# Antibody variants against a gene transfer agent family protein

A helical glutamate stood amid the hydrophobic side chains of the binding site on this target, a gene transfer agent family protein from Alphaproteobacteria. The binder was an antibody Fv. All structures and effects on binding were computed, not measured.

Target: MTISTMQFFGDAERAFALPMQQLVELERKLGCGAGAILNRLVAHQYAIADLVETIRLGLIGGGTSPFEAEALVVAYAHDRPLAEILPVALAVLEARFFGTAAAQETPSDE

Starting design: VH: QVQLVQSGAEVKKPGASVKVSCKAFGYIFISSWIHWVRQAPGQGLEWVGWIFPFAGITNYAQKFQGRVTMTRDTSISTAYMELSRLRSDDTAVYYCARRAPGDFYLRIWGQGTMVTVSS VL: DIQMTQSPSSVSASVGDRVTIACRASESVGSLLNWYQQRPGKAPQLLIYAASKLQSGVPSRFSGSGSGTDFTLTINSLQPEDFATYYCQQGFIPPYTFGGGTKLEIK

In silico complex, binder last:
């Protein structure tokens, strides 16, 4: 759950996560390690597959069926402005690396 | 609480360098980008650059390429901005600001550091 | 670089008025447009992110709209504490440029 994030994608808020299975599959699909993928996104030097596959596998790891995840990226990522999909892809990958912002901040009370 | 605390005001002569610090509290330092933004007296906000402390990756506005260096010390949760070959038009308040994971905006700002360049 | 053009550069208005501030990007930034308020002598504070989403604690009289290249900040029922300078900023691609600012003065 500390690796799960809710992101508006297409027409609704949706759950995304990259548990180990989806993270390994992402590395396989993109041919490089998760660290390299994060660095490319952060540096604004990503390939399109970096964005689309992160979102697709993030949807699957968040509980969306593989069939529905593919349909969603076709509908809302394939031919959409990159300004709409980069924020989602980066948030999903950052949640895997660092957890959510709330999980990273020191609680003010016990 | 989440906050950024910057080093104190600096007065420098033309040709010198200045190094401003920005210490982070209340969050995991390496996960958030630190942006630097300056504001000359009576002027608007000008983006200088960012550092991503996790990887040490930086990005600078073209205007500052070759004169600005952004670094961090993760052991003390502190980001630095160094500006060299100072000119009088570098006189400004320099802010650091935090971009948290998943955000594309700057919610937490430091208090600002006045840098005055005068002969 | 994406240039951000703000208008007007200043506006003078009375308490209770509606004020509208425009921001135009030279290229599409999707919804990655932020608005900041800066009171004299203070650091900027986030008001609106993602074009239209209010930051926690921001009064509902503030609203944002737009996408792509044309954006608007609206202040309904202007209050004395709204005397400040307002900046837009695109958050899509570095350099993360700011608009030139709009100084709001209360008559």
């Amino acid at each position: 759950m500390t690796i799960s994030t809710m992101q508006f994608f297409g027409d609704a808020e949706r759950a995304f996560a990259l548990p180990m299975q989806q993270l390994v599959e992402l590395e396989r699909k993109l041919g490089c390690g998760a660290g390299a993928i994060l660095n490319r996104l952060v540096a604004h030097q990503y390939a399109i597959a970096d964005l689309v596959e992160t979102i697709r596998l993030g949807l699957i790891g968040g509980g969306t069926s593989p069939f529905e995840a593919e349909a969603l990226v076709v509908a809302y990522a394939h031919d959409r402005p990159l300004a709409e999909i980069l924020p989602v892809a980066l948030a999903v990958l950052e949640a895997r690396f660092f957890g959510t912002a709330a999980a990273q901040e020191t609680p003010s009370d016990e | 609480q989440v906050q950024l605390v910057q080093s104190g005001a600096e007065v420098k002569k033309p040709g010198a360098s200045v190094k401003v610090s920005c210490k982070a509290f209340g969050y995991i330092f390496i996960s958030s980008w630190i942006h630097w933004v300056r504001q000359a007296p009576g002027q608007g906000l000008e983006w200088v650059g960012w550092i991503f402390p996790f990887a040490g990756i930086t990005n600078y506005a073209q205007k500052f390429q070759g004169r600005v260096t952004m670094t961090r010390d993760t052991s003390i949760s502190t980001a630095y901005m160094e500006l060299s070959r100072l000119r009088s038009d570098d006189t400004a308040v320099y802010y650091c600001a935090r971009r948290a994971p998943g955000d594309f905006y700057l919610r937490i700002w430091g208090q600002g550091t006045m840098v005055t360049v005068s002969s | 670089d994406i240039q951000m053009t703000q208008s007007p550069s200043s506006v003078s208005a009375s308490v209770g008025d509606r004020v509208t501030i425009a921001c135009r990007a030279s290229e599409s930034v999707g919804s990655l447009l932020n608005w900041y308020q800066q009171r004299p002598g203070k650091a900027p504070q986030l008001l609106i992110y993602a074009a239209s989403k209010l930051q926690s604690g921001v009064p509902s009289r503030f609203s944002g709209s737009g996408s792509g290249t044309d954006f608007t900040l609206t202040i309904n029922s202007l209050q004395p504490e709204d005397f400040a300078t307002y900046y837009c900023q695109q958050g899509f691609i570095p350099p993360y440029t700011f608009g030139g600012g709009t100084k709001l003065e209360i008559k």

Binder residues carry the prefix H: (heavy chain) or L: (light chain), and target residues carry none. Numbering is sequential along each chain. Each design was built on and compared with the working design, the best up to that point.

## Design 1: F to L at position L:92

L:F92, in CDR-L3, touched H44, L82, A83 and L86, and its backbone hydrogen-bonded to H44. With leucine, predicted binding was stronger, and the mutation was kept. L:L92 touched only A83, while H:W33 gained a hydrogen bond to E94. The smaller side chain may have let the heavy chain settle more favorably.

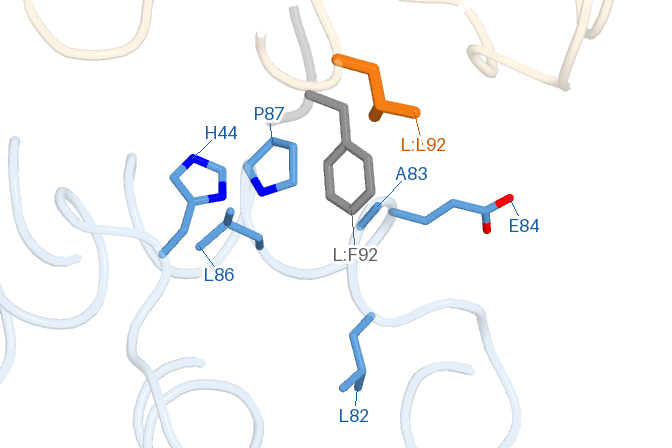
F to L at position L:92, with the old side chain gray, the new one orange, and target residues including H44, A83 and L86 blue. Throughout, dashed lines are the polar contacts of just the one model drawn; the text goes by what most predictions agree on, which may be fewer bonds.

## Design 2: W to H at position H:33

In CDR-H1, H:W33 lay against V42 and L90 and hydrogen-bonded to E94. Histidine was predicted to be very damaging. Only the V42 contact survived, suggesting that the smaller ring could not span both the hydrophobic patch and the glutamate.

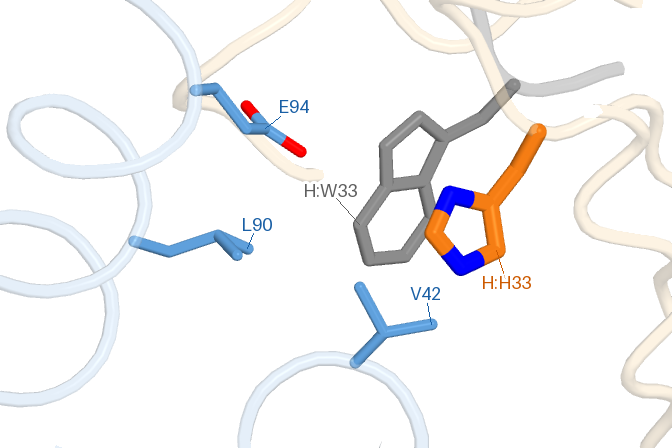
W to H at position H:33, beside V42, L90 and E94.

## Design 3: D to E at position H:103

H:D103, in CDR-H3, had no consistent contact with the target. Glutamate made predicted binding much stronger and entered the working design. It sat near E105, a pairing of like charges that would normally be unfavorable, and the H:Q1 backbone gained a hydrogen bond to T106. These contacts did not explain so large a gain.

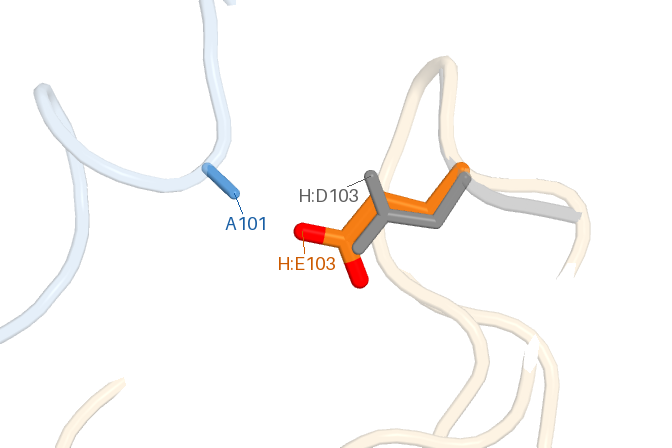
D to E at position H:103, shown with A101.

## Design 4: R to N at position H:99

H:R99 formed a salt bridge from CDR-H3 to E94. Predicted binding was much weaker with asparagine. The short, neutral side chain found no lasting partner, and H:W33 also lost its hydrogen bond to E94. Leaving that carboxylate without its countercharge was the likely cost.

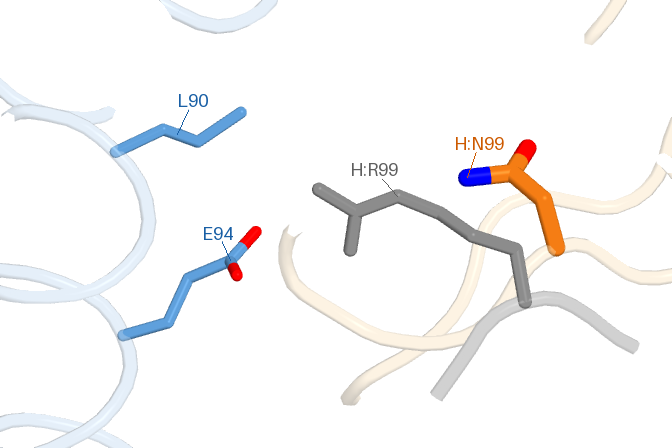
R to N at position H:99, near L90 and E94.

## Design 5: S to F at position H:31

H:S31, in CDR-H1, rested on F98 and hydrogen-bonded to Q104. The mutation was predicted to be damaging. Phenylalanine still met F98 but bonded to Q104 only through its backbone, so the ring apparently did not make up for the missing hydroxyl.

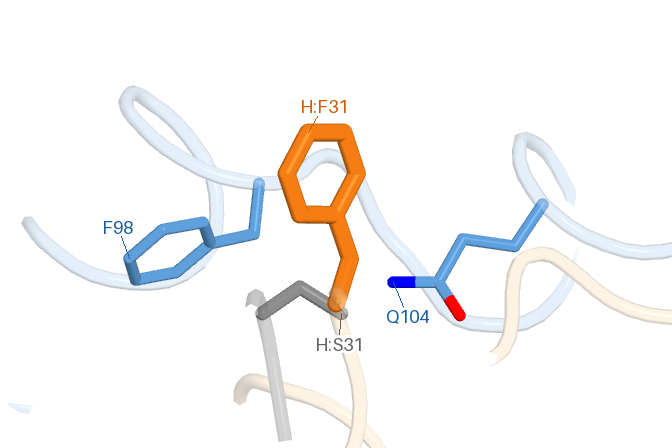
S to F at position H:31, beside F98 and Q104.

## Design 6: G to H at position H:102

The backbone of H:G102, in CDR-H3, hydrogen-bonded to E94. Histidine gave much weaker predicted binding. It kept that bond, touched A91, E94 and A95, and bonded to the backbones of both alanines, but H:W33 lost its bond to E94. Accommodating a side chain may have strained a loop suited to glycine.

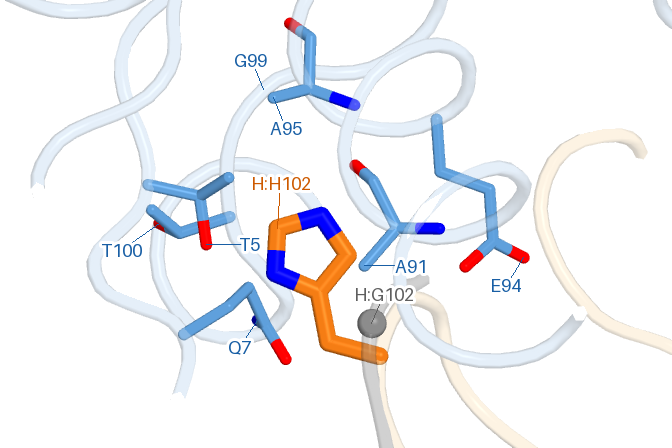
G to H at position H:102, with target residues including A91, E94 and A95.

## Design 7: G to Y at position H:102

Tyrosine replaced the same glycine, whose only contact was the backbone bond to E94. It was predicted to be severely damaging. H:Y102 kept the bond, packed against A91, E94, A95 and T100, and hydrogen-bonded to the G99 backbone. Extra contacts again failed to help, which suggested that glycine's small size or backbone freedom mattered more.

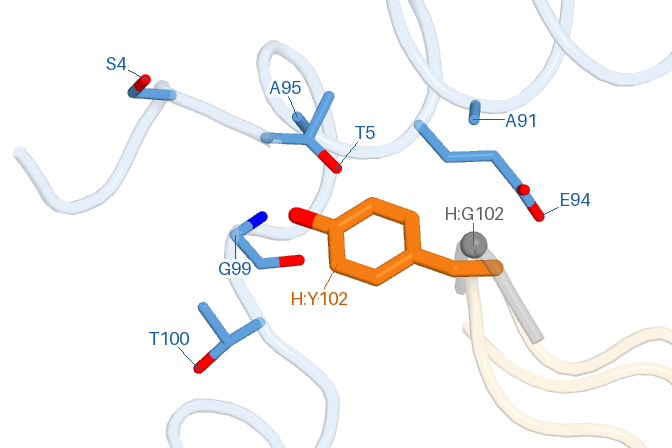
G to Y at position H:102, with target residues including A91, E94, G99 and T100.

## Design 8: I to N at position H:28 and P to G at position L:94

H:I28, in CDR-H1, met Q104 through packing and a backbone hydrogen bond, while L:P94, in CDR-L3, leaned on H44. Together the mutations weakened predicted binding. Asparagine added a side-chain bond to Q104, whereas glycine scarcely reached H44. Losing proline's packing and rigidity could have outweighed the new bond, but the two effects were not separated.

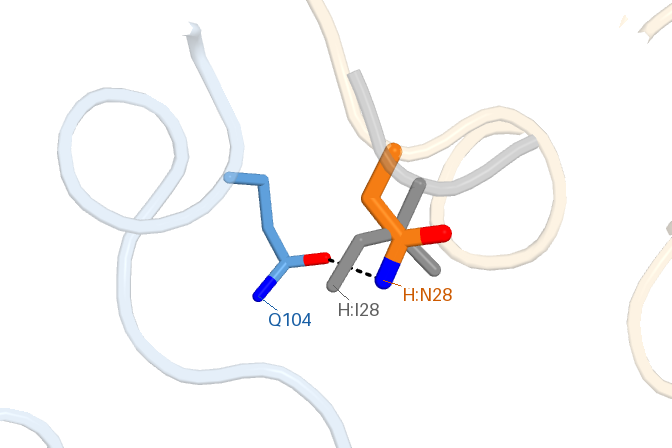
I to N at position H:28, beside Q104.

## Design 9: S to H at position H:31

Histidine replaced the serine that touched F98 and bonded to Q104. Predicted binding was weaker. Like phenylalanine, it retained F98 and bonded to Q104 only through its backbone. Although polar, the ring probably could not reproduce the geometry of the short hydroxyl.

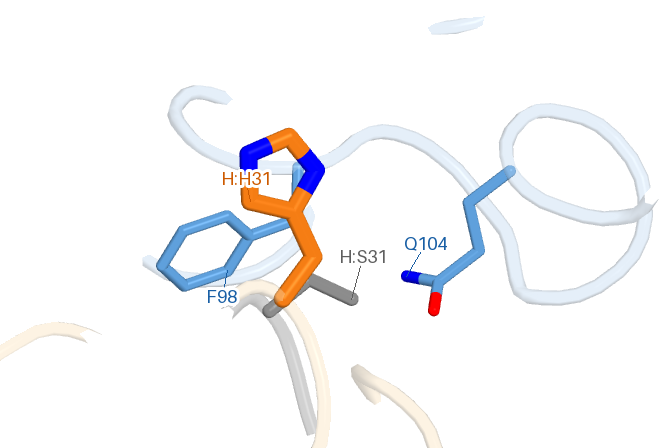
S to H at position H:31, near F98 and Q104.

## Design 10: P to L at position H:101

In the working design, H:P101 of CDR-H3 sat against F98. Leucine was predicted to be highly damaging. It contacted E94 instead, and the bond between H:W33 and E94 disappeared. Proline may have held the loop in a shape that supported the neighboring contacts.

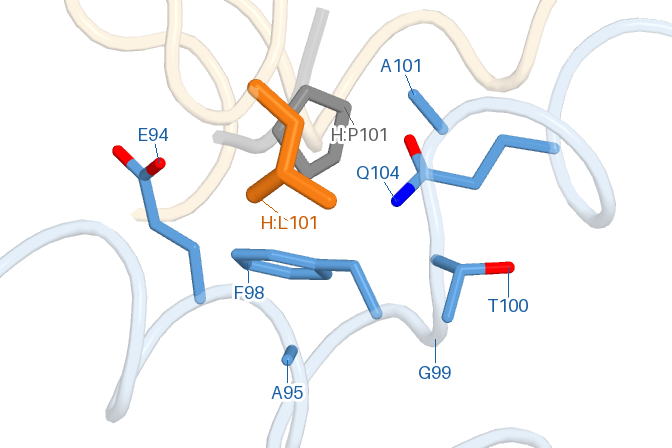
P to L at position H:101, with target residues including E94, F98 and Q104.

## Design 11: S to V at position H:31

Valine took the place of H:S31 beside F98 and Q104. Predicted binding became much weaker. H:V31 touched both but made no hydrogen bond to Q104, not even the backbone bond seen with phenylalanine and histidine. That absence may account for its larger penalty.

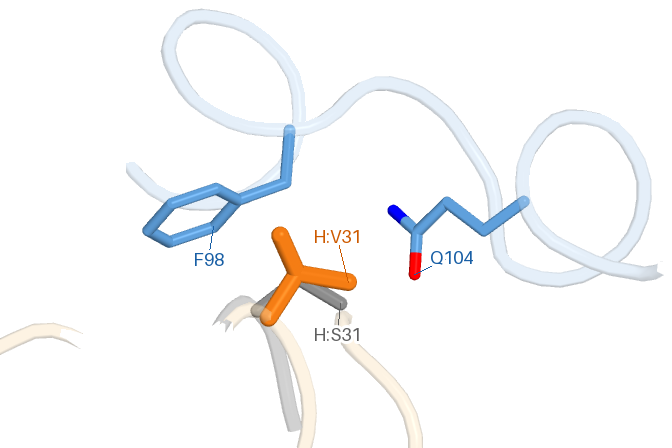
S to V at position H:31, shown with F98 and Q104.

## Design 12: R to Y at position H:98 and L to I at position L:92

H:R98, in CDR-H3, formed a salt bridge with E105, and L:L92 touched A83. The pair was predicted to be tolerated, with little change, and was not adopted. Tyrosine packed against E105 and hydrogen-bonded to it, while isoleucine preserved the A83 contact. Each plausibly stood in for the old residue, though opposing effects could have cancelled.

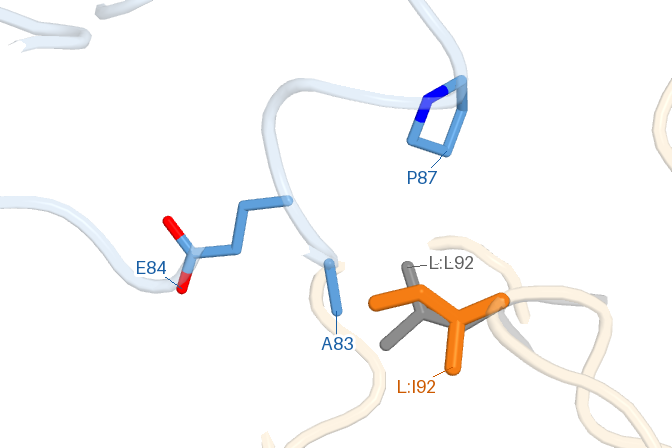
L to I at position L:92, near A83, E84 and P87.

## Design 13: F to Y at position H:54

H:F54, in CDR-H2, nestled against L38, F97 and F98. Predicted binding was essentially unchanged, and phenylalanine stayed. Tyrosine made the same contacts, so the ring appeared to be what counted. The backbone bonds from H:Q1 to T106 and H:I28 to Q104 vanished here as in many weaker designs, making their loss a poor explanation for those results.

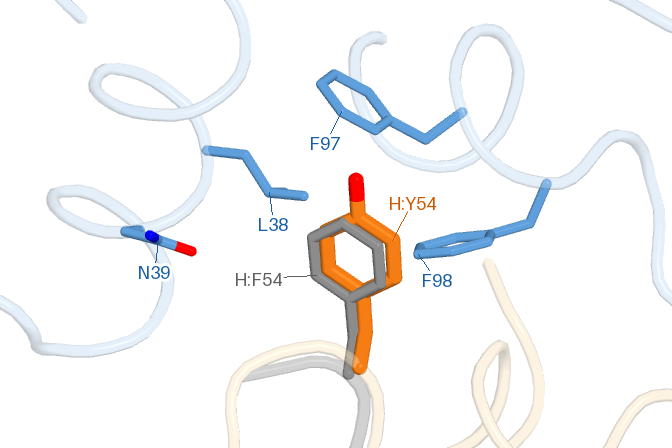
F to Y at position H:54, beside L38, N39, F97 and F98.

## Design 14: G to Q at position H:26 and L to I at position L:32

H:G26, in CDR-H1, made backbone hydrogen bonds to T106, and L:L32, in CDR-L1, touched P87. The combination was predicted to be damaging. Glutamine kept the backbone-to-backbone bond and traded the other for packing against T106, while isoleucine still reached P87. These modest changes did not reveal which mutation was responsible.

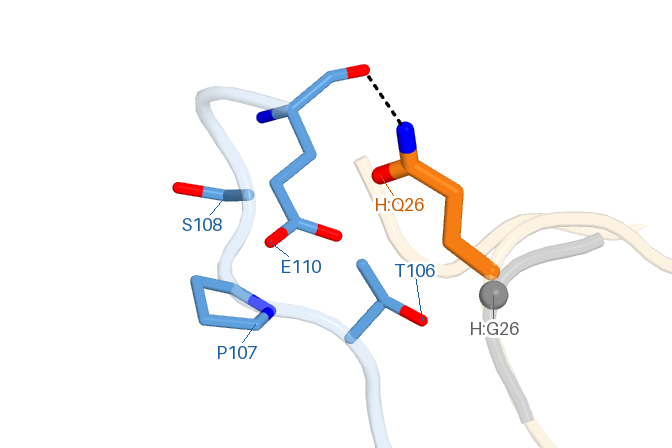
G to Q at position H:26, with T106, P107, S108 and E110.

## Design 15: G to L at position L:30 and L to Y at position L:32

Within CDR-L1, L:G30 had no regular target partner and L:L32 rested on P87. Predicted binding was stronger, and both mutations joined the working design. L:L30 reached E84, L:Y32 maintained the P87 contact, and the H:G102 backbone gained a bond to Q7. Fuller coverage of this helix was a plausible cause, although neither mutation was tested alone.

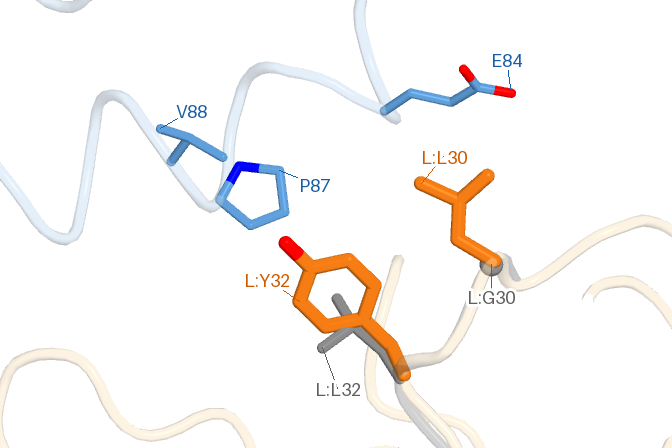
G to L at position L:30 and L to Y at position L:32, beside E84, P87 and V88.

## Design 16: W to T at position H:33

H:W33 still linked V42, L90 and E94. With threonine, predicted binding was far weaker. The new residue only grazed V42, and the antibody shifted on the target. As with histidine, a smaller side chain seemed unable to replace the indole's combination of broad surface and hydrogen-bond donor.

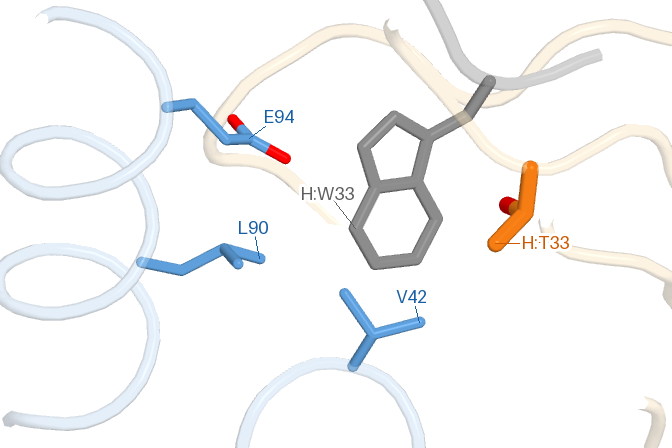
W to T at position H:33, near V42, L90 and E94.

## Design 17: A to W at position H:100

H:A100, in CDR-H3, lightly brushed A101. Tryptophan was predicted to be damaging. It pressed against A101 and E105, but H:V2 lost contact with E105 and H:I28 with Q104. The bulky ring probably displaced this stretch of the target from its existing partners.

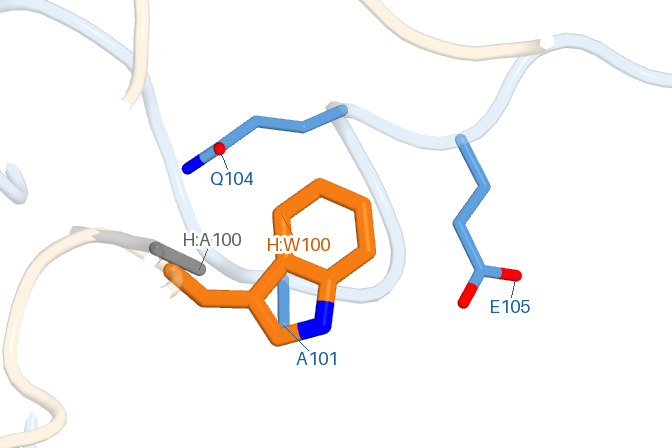
A to W at position H:100, beside A101, Q104 and E105.

## Design 18: Y to S at position H:27 and F to Q at position H:104

H:Y27, in CDR-H1, had marginal contact with Q104 and E105, while H:F104, in CDR-H3, covered P87 and A91. Predicted binding was weaker for the pair. Serine just reached the target's Q104, and H:Q104 kept P87 but lost A91. Reduced hydrophobic packing was one possible reason, but the serine could also have contributed.

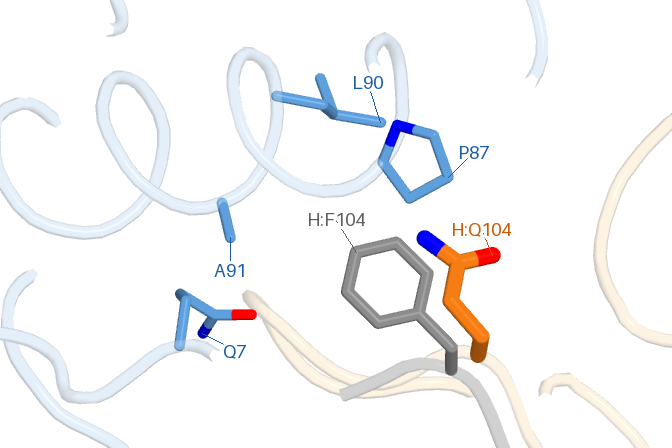
F to Q at position H:104, with Q7, P87, L90 and A91.

## The final design

Design 15 ranked highest. It carried F to L at position L:92, D to E at position H:103, G to L at position L:30 and L to Y at position L:32. Its predicted binding was much stronger than that of the starting design, and its interface was modelled with confidence.

Final design: VH: QVQLVQSGAEVKKPGASVKVSCKAFGYIFISSWIHWVRQAPGQGLEWVGWIFPFAGITNYAQKFQGRVTMTRDTSISTAYMELSRLRSDDTAVYYCARRAPGEFYLRIWGQGTMVTVSS VL: DIQMTQSPSSVSASVGDRVTIACRASESVLSYLNWYQQRPGKAPQLLIYAASKLQSGVPSRFSGSGSGTDFTLTINSLQPEDFATYYCQQGLIPPYTFGGGTKLEIK

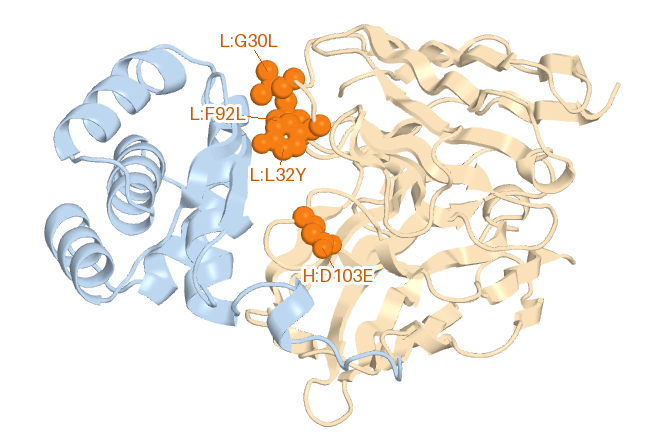
The whole final complex, with the target pale blue, the binder pale orange, and side chains that differ from the start as orange spheres.

## What this target wanted from a binder

The predictions favored three partners around E94: a positive arginine at H:99, the backbone of a glycine at H:102, and a tryptophan at H:33 that also covered V42 and L90. Beside them, they favored proline at H:101 against F98 and a small serine at H:31 bonding to Q104. Aromatic rings at H:52 and H:54 covered the patch around L38 and F98, with tyrosine tolerated at H:54. Arginines at H:98 and H:107 paired with E105, although tyrosine at H:98 was tolerated within a double mutation.

On the light chain, the preferred residues were leucine over phenylalanine at L:92, and leucine at L:30 together with tyrosine at L:32, facing E84 and P87. Glutamate over aspartate at H:103 was predicted to be highly advantageous, for reasons the contacts left unclear.

The predictions argued against shrinking H:W33, replacing H:R99 with a short neutral residue, giving up H:P101 or the H:S31 hydroxyl, and placing bulky rings at H:100 or H:102, where more contacts came with weaker predicted binding.